# Minibinder mutations against profilin-2-like from Orectolobiformes

Target, profilin-2-like (possibly one domain of the protein): MSGWPEYVKTLMGYSDVAEVAIIGQECKTVWAASENSNLGKIKSEQVTSLLGNINNLQTTGVTLGDKKYTFVRQEEDDSIPGGWSWLTLSAKTEDRTSAIVQKTCRTLIIMESKNSVTKGTNLLCYVAPTVAHLKQSGY

Starting binder: VTDEEIDAMSLAELLALLEEHGDELSDDQYDRALRRLVRIAMREAMAAGPSPDDPSALLEVFRQLAQINQKEVAKRAQRRLERARQ

All structures and binding changes below were computed by a model that predicts and rates the interface, and none was measured.

Round 1. Were the binder to take on A to K at position 77, the predicted result would be no change in binding. This helix 4 residue lay against the target's V117 as either alanine or lysine. The added length and charge found no new partner, and the starting design remained the parent.

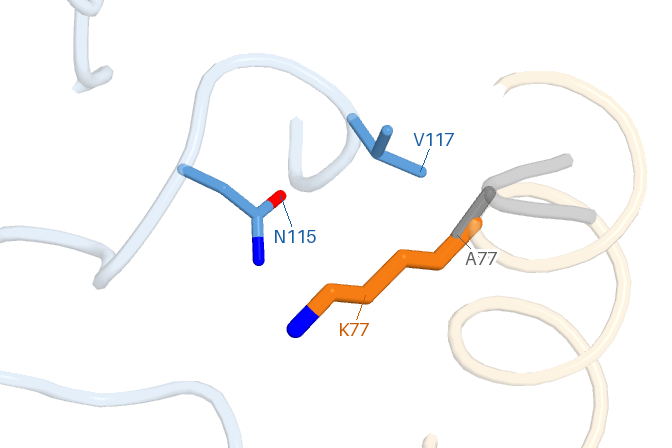
A to K at position 77, with the old side chain in gray, the new one in orange and target residues N115 and V117 in blue. The close-ups each come from a single predicted structure, whose polar contacts are dashed; the text follows the consensus of the predictions, so the two can differ.

Round 2. N to H at position 69 yielded a binder predicted to grip the target less firmly than the parent. On helix 4, N69 had hydrogen bonded to the target's N122, including its backbone, and to Y126. Histidine bonded to target D16, T118 and N122 but left Y126, and binder V73 lost touch with N122. The larger ring may have unsettled the local fit despite its new bonds.

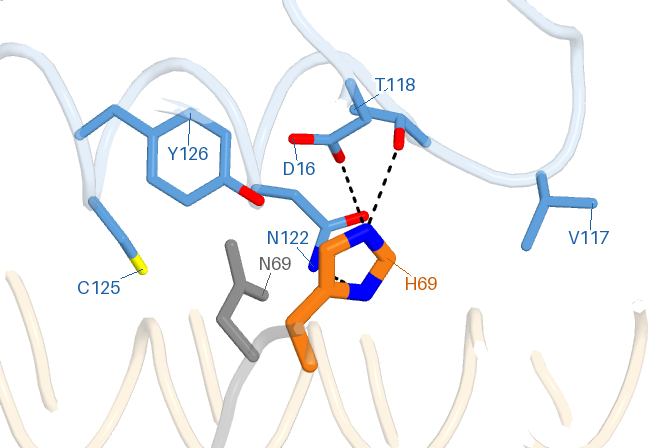
N to H at position 69, with target residues D16, T118, N122 and Y126.

Round 3. The computed outcome for M to V at position 42, compared with the parent, was a wash. From helix 3, M42 had reached a hydrophobic patch formed by the target's I80, W84, A128, V131 and A132. The shorter valine met only W84 and A128. New contacts, from binder D31 to target T121 and from binder M46 to target I80, may have compensated here. The mutation was not kept.

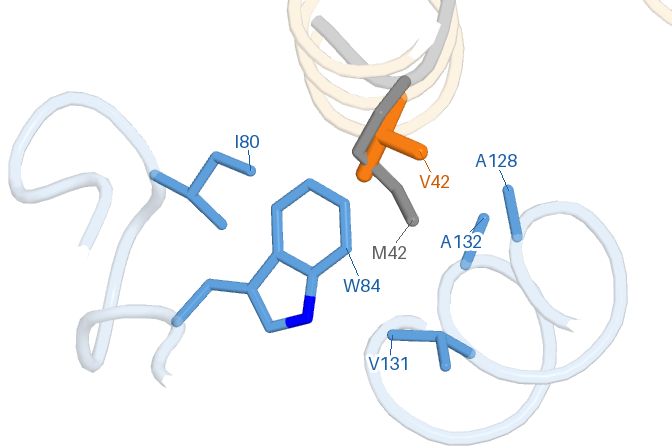
M to V at position 42, with target residues I80, W84, A128, V131 and A132.

Round 4. With F to I at position 62, the expected result was a loss of binding. The ring of F62, on helix 4, had rested on the target's A128 and P129, whereas isoleucine touched C125 and P129. A flat ring probably covered this part of the target helix better than a smaller, branched side chain.

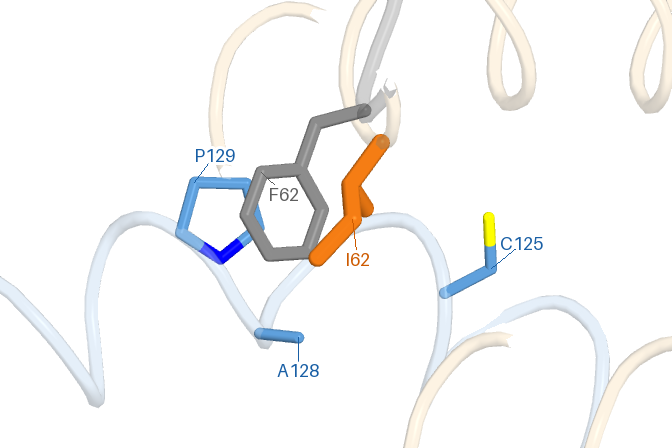
F to I at position 62, beside target residues C125, A128 and P129.

Round 5. N to Y at position 69 gave a binder with a far weaker modelled grip than the parent's. Tyrosine kept a hydrogen bond to the target's N122 but lost the bond to its backbone and all contact with Y126. Bonds from binder Q70 to target S15 and from binder R80 to target S116 also disappeared, suggesting that the bulky ring disturbed how helix 4 sat.

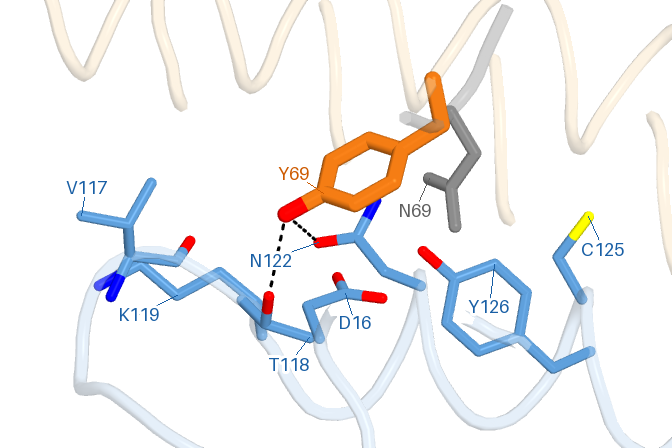
N to Y at position 69, with target residues including D16, N122 and Y126.

Round 6. Against the parent, the predicted outcome for V to F at position 38 was a large loss. V38, on helix 3, had fitted against the target's L124 and C125. Phenylalanine kept L124 and traded C125 for W86 and A128, while binder M42 came away from target W84 and A132. The ring suited the hydrophobic surroundings chemically, but it probably crowded its neighbor one helical turn away.

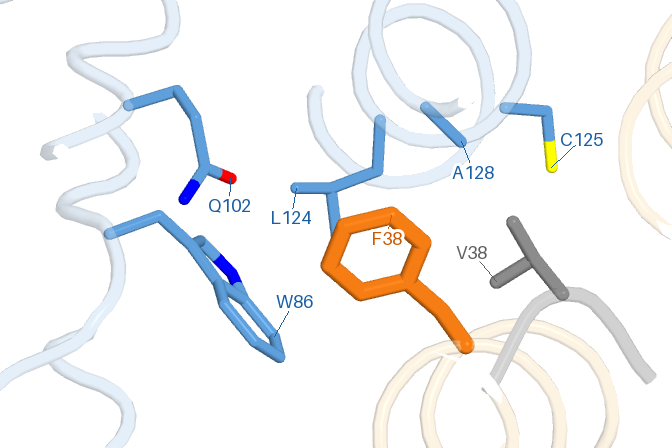
V to F at position 38, among target residues W86, Q102, L124, C125 and A128.

Round 7. Were the binder to carry M to R at position 42, a large loss of binding would be expected. Arginine gave up all of methionine's hydrophobic contacts for a hydrogen bond to the target's Q102. Binder R39 also moved its salt bridge from target D77 to E75. A charged group was apparently a poor match for this nonpolar patch.

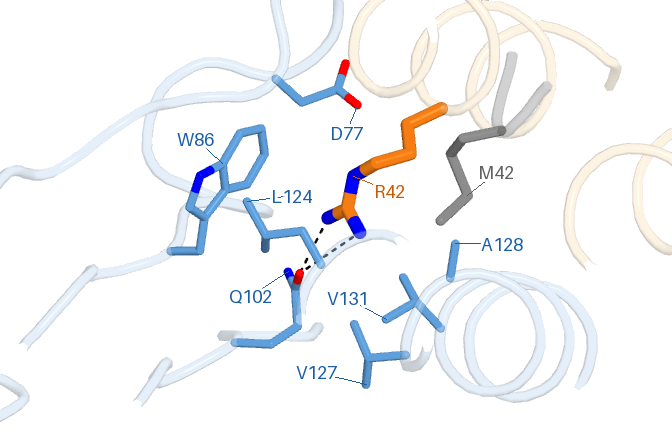
M to R at position 42, with target residues including D77, W86, Q102 and A128.

Round 8. P to R at position 50 produced a binder predicted to hold the target about as firmly as the parent. This loop proline had only grazed the target's Q136, and arginine made no lasting contact, so the position seemed to contribute little. Binder N69 lost some of its hydrogen bonds without evident cost. The parent was retained.

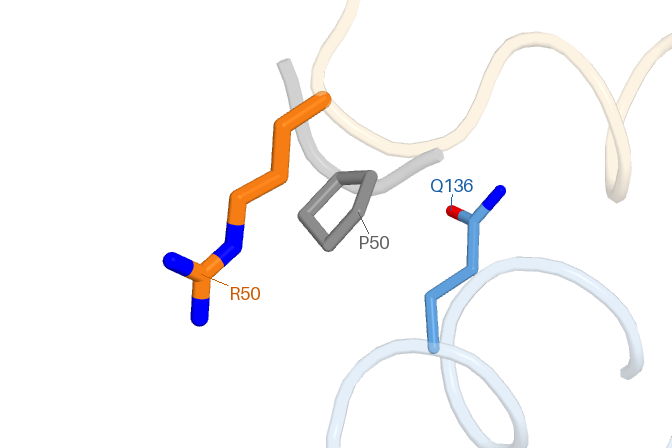
P to R at position 50, near target residue Q136.

Round 9. For M to L at position 46, the modelled comparison with the parent came out even. Late in helix 3, both side chains lay against the target's P81, A132, K135 and Q136. Leucine, similar in size and also nonpolar, appeared to be an adequate substitute, but it was not carried forward.

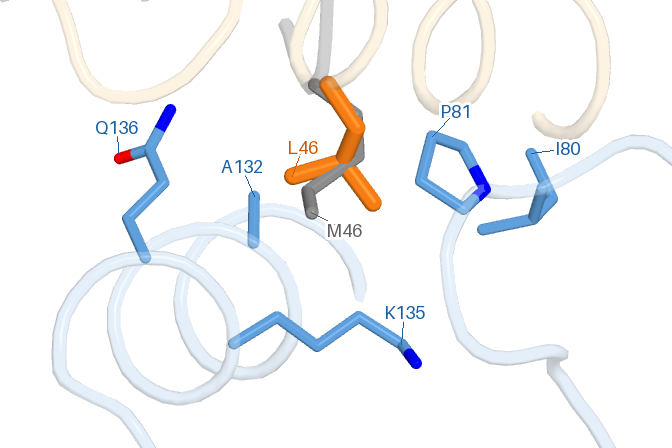
M to L at position 46, with target residues I80, P81, A132, K135 and Q136.

Round 10. When the binder took on R to L at position 80, the computed result was a loss of binding. R80, on helix 4, had hydrogen bonded to the target's S116 and leaned on V117, although it sat near the like charge of target K119. Leucine could not form that bond and scarcely reached V117. These losses presumably outweighed any relief from charge repulsion.

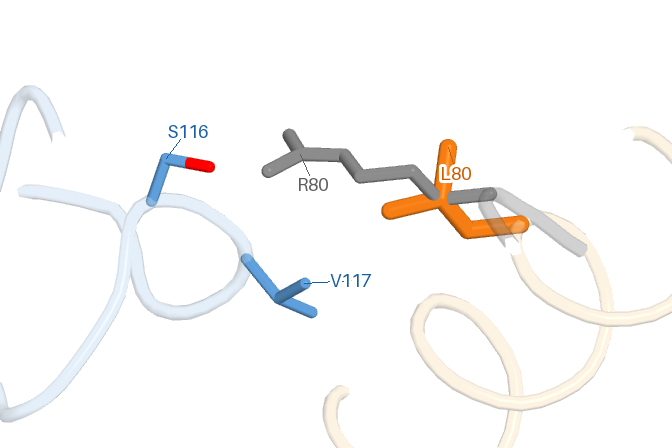
R to L at position 80, beside target residues S116 and V117.

Round 11. N to F at position 69 yielded a binder expected to grip far less firmly than the parent. Phenylalanine lay against the target's C125 and Y126 but could replace none of asparagine's hydrogen bonds. Binder V73 and A77 also parted from target N122 and V117, respectively. Since histidine and tyrosine could hydrogen bond and had also fared worse, bulk was the likeliest shared problem.

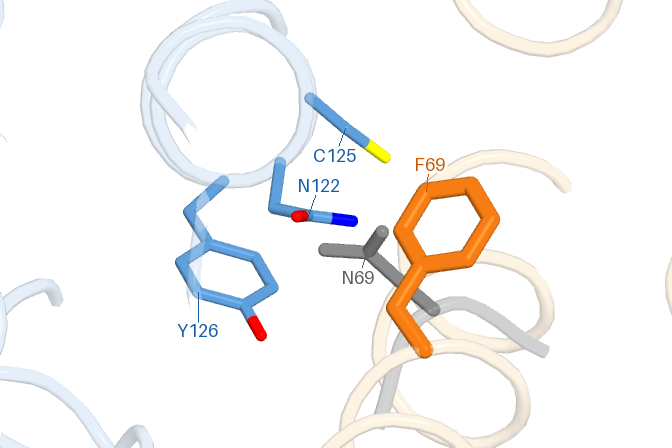
N to F at position 69, with target residues N122, C125 and Y126.

Round 12. The predicted binding outcome for R to Y at position 80, relative to the parent, was a loss. Tyrosine preserved the contact with the target's V117 but not the hydrogen bond to S116. Taken with the leucine result, this suggested that covering V117 was not enough, and that arginine's long reach and polar tip mattered.

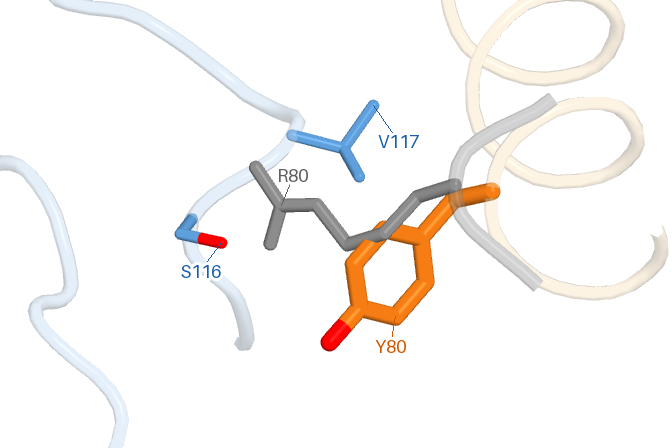
R to Y at position 80, beside target residues S116 and V117.

Round 13. Were the binder to adopt V to H at position 73, the modelled result would be a large loss of binding. V73, on helix 4, had simply touched the target's N122. Histidine kept that contact and added hydrogen bonds to the backbone of target V117 and T118. However, binder N69 lost its bond to the N122 backbone and its packing against target Y126, and binder G49 lost its bond to target Q136. Making room for the ring may have cost more than the new bonds returned.

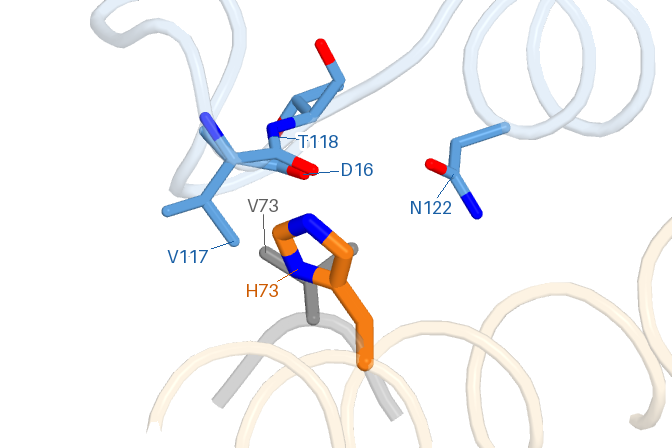
V to H at position 73, with target residues D16, V117, T118 and N122.

Round 14. L to G at position 34 gave a binder predicted to grip the target more firmly than the parent. L34, on helix 3, had pressed against the target's T121 and C125, which glycine only brushed. Binder R76 gained hydrogen bonds to target N122 and the backbone of V117, while binder N69 lost those to target Y126 and the N122 backbone. Glycine usually destabilizes a helix, but removing the side chain may have let the binder settle differently against the target. This design became the parent.

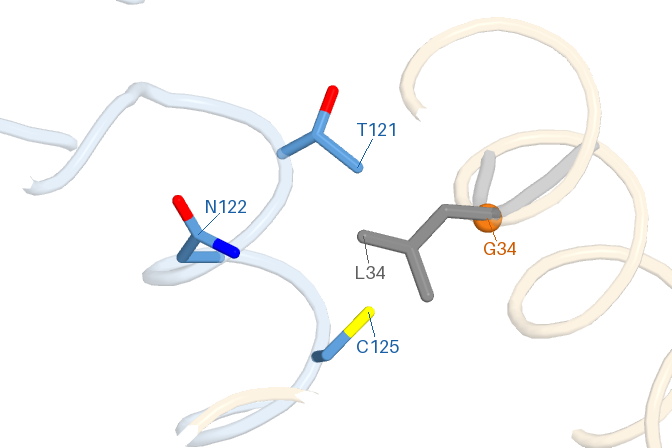
L to G at position 34, with target residues T121, N122 and C125.

Round 15. With the new parent as the point of comparison, the computed outcome for M to V at position 42 was a loss. Valine touched the target's I80, W84 and A132 but lacked methionine's contacts with A128 and V131. Binder V38 picked up target W84 and A128, apparently without making up the difference. The same mutation had been neutral in round 3, so methionine's reach seemed to matter more once position 34 was glycine.

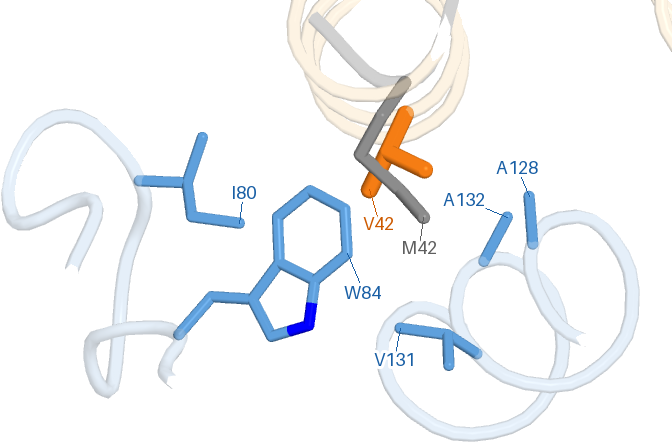
M to V at position 42, among target residues I80, W84, A128, V131 and A132.

Round 16. With A to F at position 66, the expected result was a large loss of binding. A66, on helix 4, had sat against the target's Y14. Phenylalanine contacted both Y14 and Y126, and binder Q70 lost its hold on those same tyrosines. The ring probably displaced its neighbor at a site with room for only a small side chain.

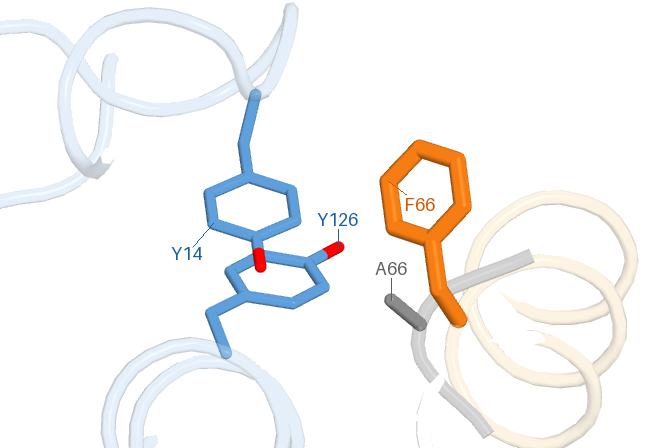
A to F at position 66, beside target residues Y14 and Y126.

Round 17. R to N at position 43 produced a binder with a weaker predicted grip than the parent's. From helix 3, R43 had formed a salt bridge with the target's D77, hydrogen bonded to S79 and lain along S79 and I80. Asparagine retained only the hydrogen bond, suggesting that both charge and length were useful beside this target loop.

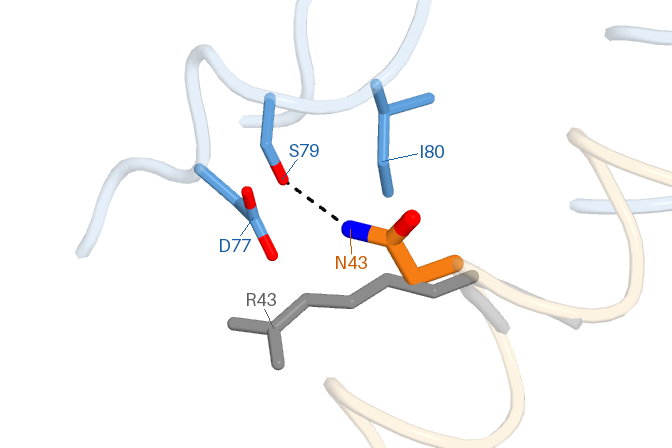
R to N at position 43, with target residues D77, S79 and I80.

Round 18. The modelled binding outcome for Y to F at position 30, set against the parent, was a gain. Y30, on helix 3, had only skimmed the target's N122, and phenylalanine, lacking the hydroxyl, had no regular partner on the target. Binder M46 gained contact with target I80, while binder R76 lost the contacts it had acquired in round 14. These changes did not clearly explain the gain. The mutation was carried forward into the parent.

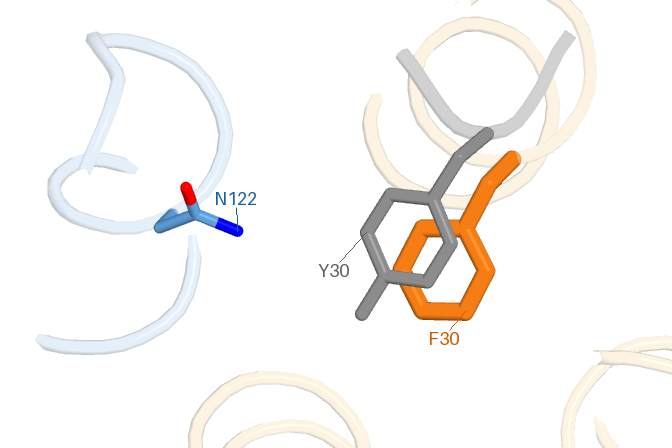
Y to F at position 30, near target residue N122.

Round 19. Were the binder to take on G to A at position 22, no change in binding would be predicted. Neither residue made lasting contact with the target from this site on helix 2. Alanine generally favors a helix more than glycine does, but no benefit showed at the interface, and the parent stayed as it was.

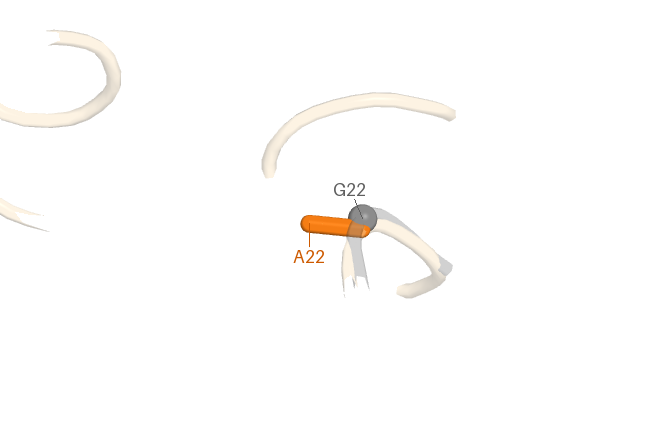
G to A at position 22, with no target residue close enough to be drawn.

The best design overall came from round 18 and carried L to G at position 34 and Y to F at position 30. It was predicted to bind better than the starting design, and its interface was modelled with confidence.

Final binder: VTDEEIDAMSLAELLALLEEHGDELSDDQFDRAGRRLVRIAMREAMAAGPSPDDPSALLEVFRQLAQINQKEVAKRAQRRLERARQ

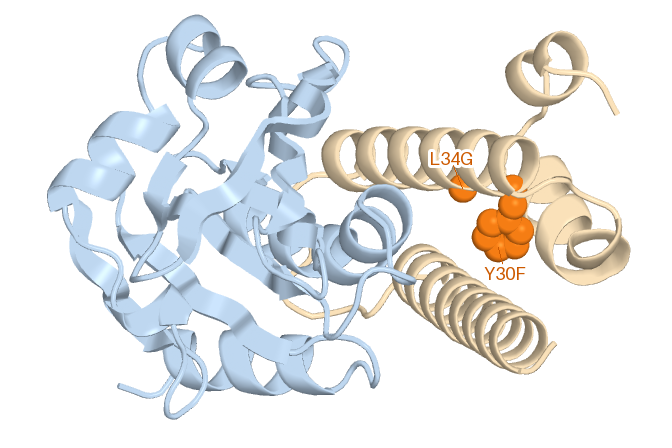
The final complex, with the target in pale blue, the binder in pale orange and the side chains that differ from the start as orange spheres.

On binder helix 3, the predictions favored nonpolar side chains of fitting size, flanked by positive charges. A compact V38 suited the target's L124 and C125, and a long, flexible M42 suited the patch around target W84 and A128. Position 46 accepted methionine or leucine. Arginine was preferred to asparagine at position 43, beside target D77 and S79. Binder R35 and R39 formed further salt bridges with target E75 and D77, though neither was varied. Glycine at position 34 and phenylalanine at position 30 were favored despite making little or no contact.

On binder helix 4, the predictions favored an aromatic F62 over the target's A128 and P129, a small A66 against target Y14, a compact, polar N69 and a modest V73 near target N122, and a long R80 able to bond to target S116. They disfavored rings at binder positions 38, 66, 69 and 73, a positive charge at position 42, and the replacements tried for the arginines at positions 43 and 80. Extra contacts from a larger side chain did not improve predicted binding when its neighbors lost their own.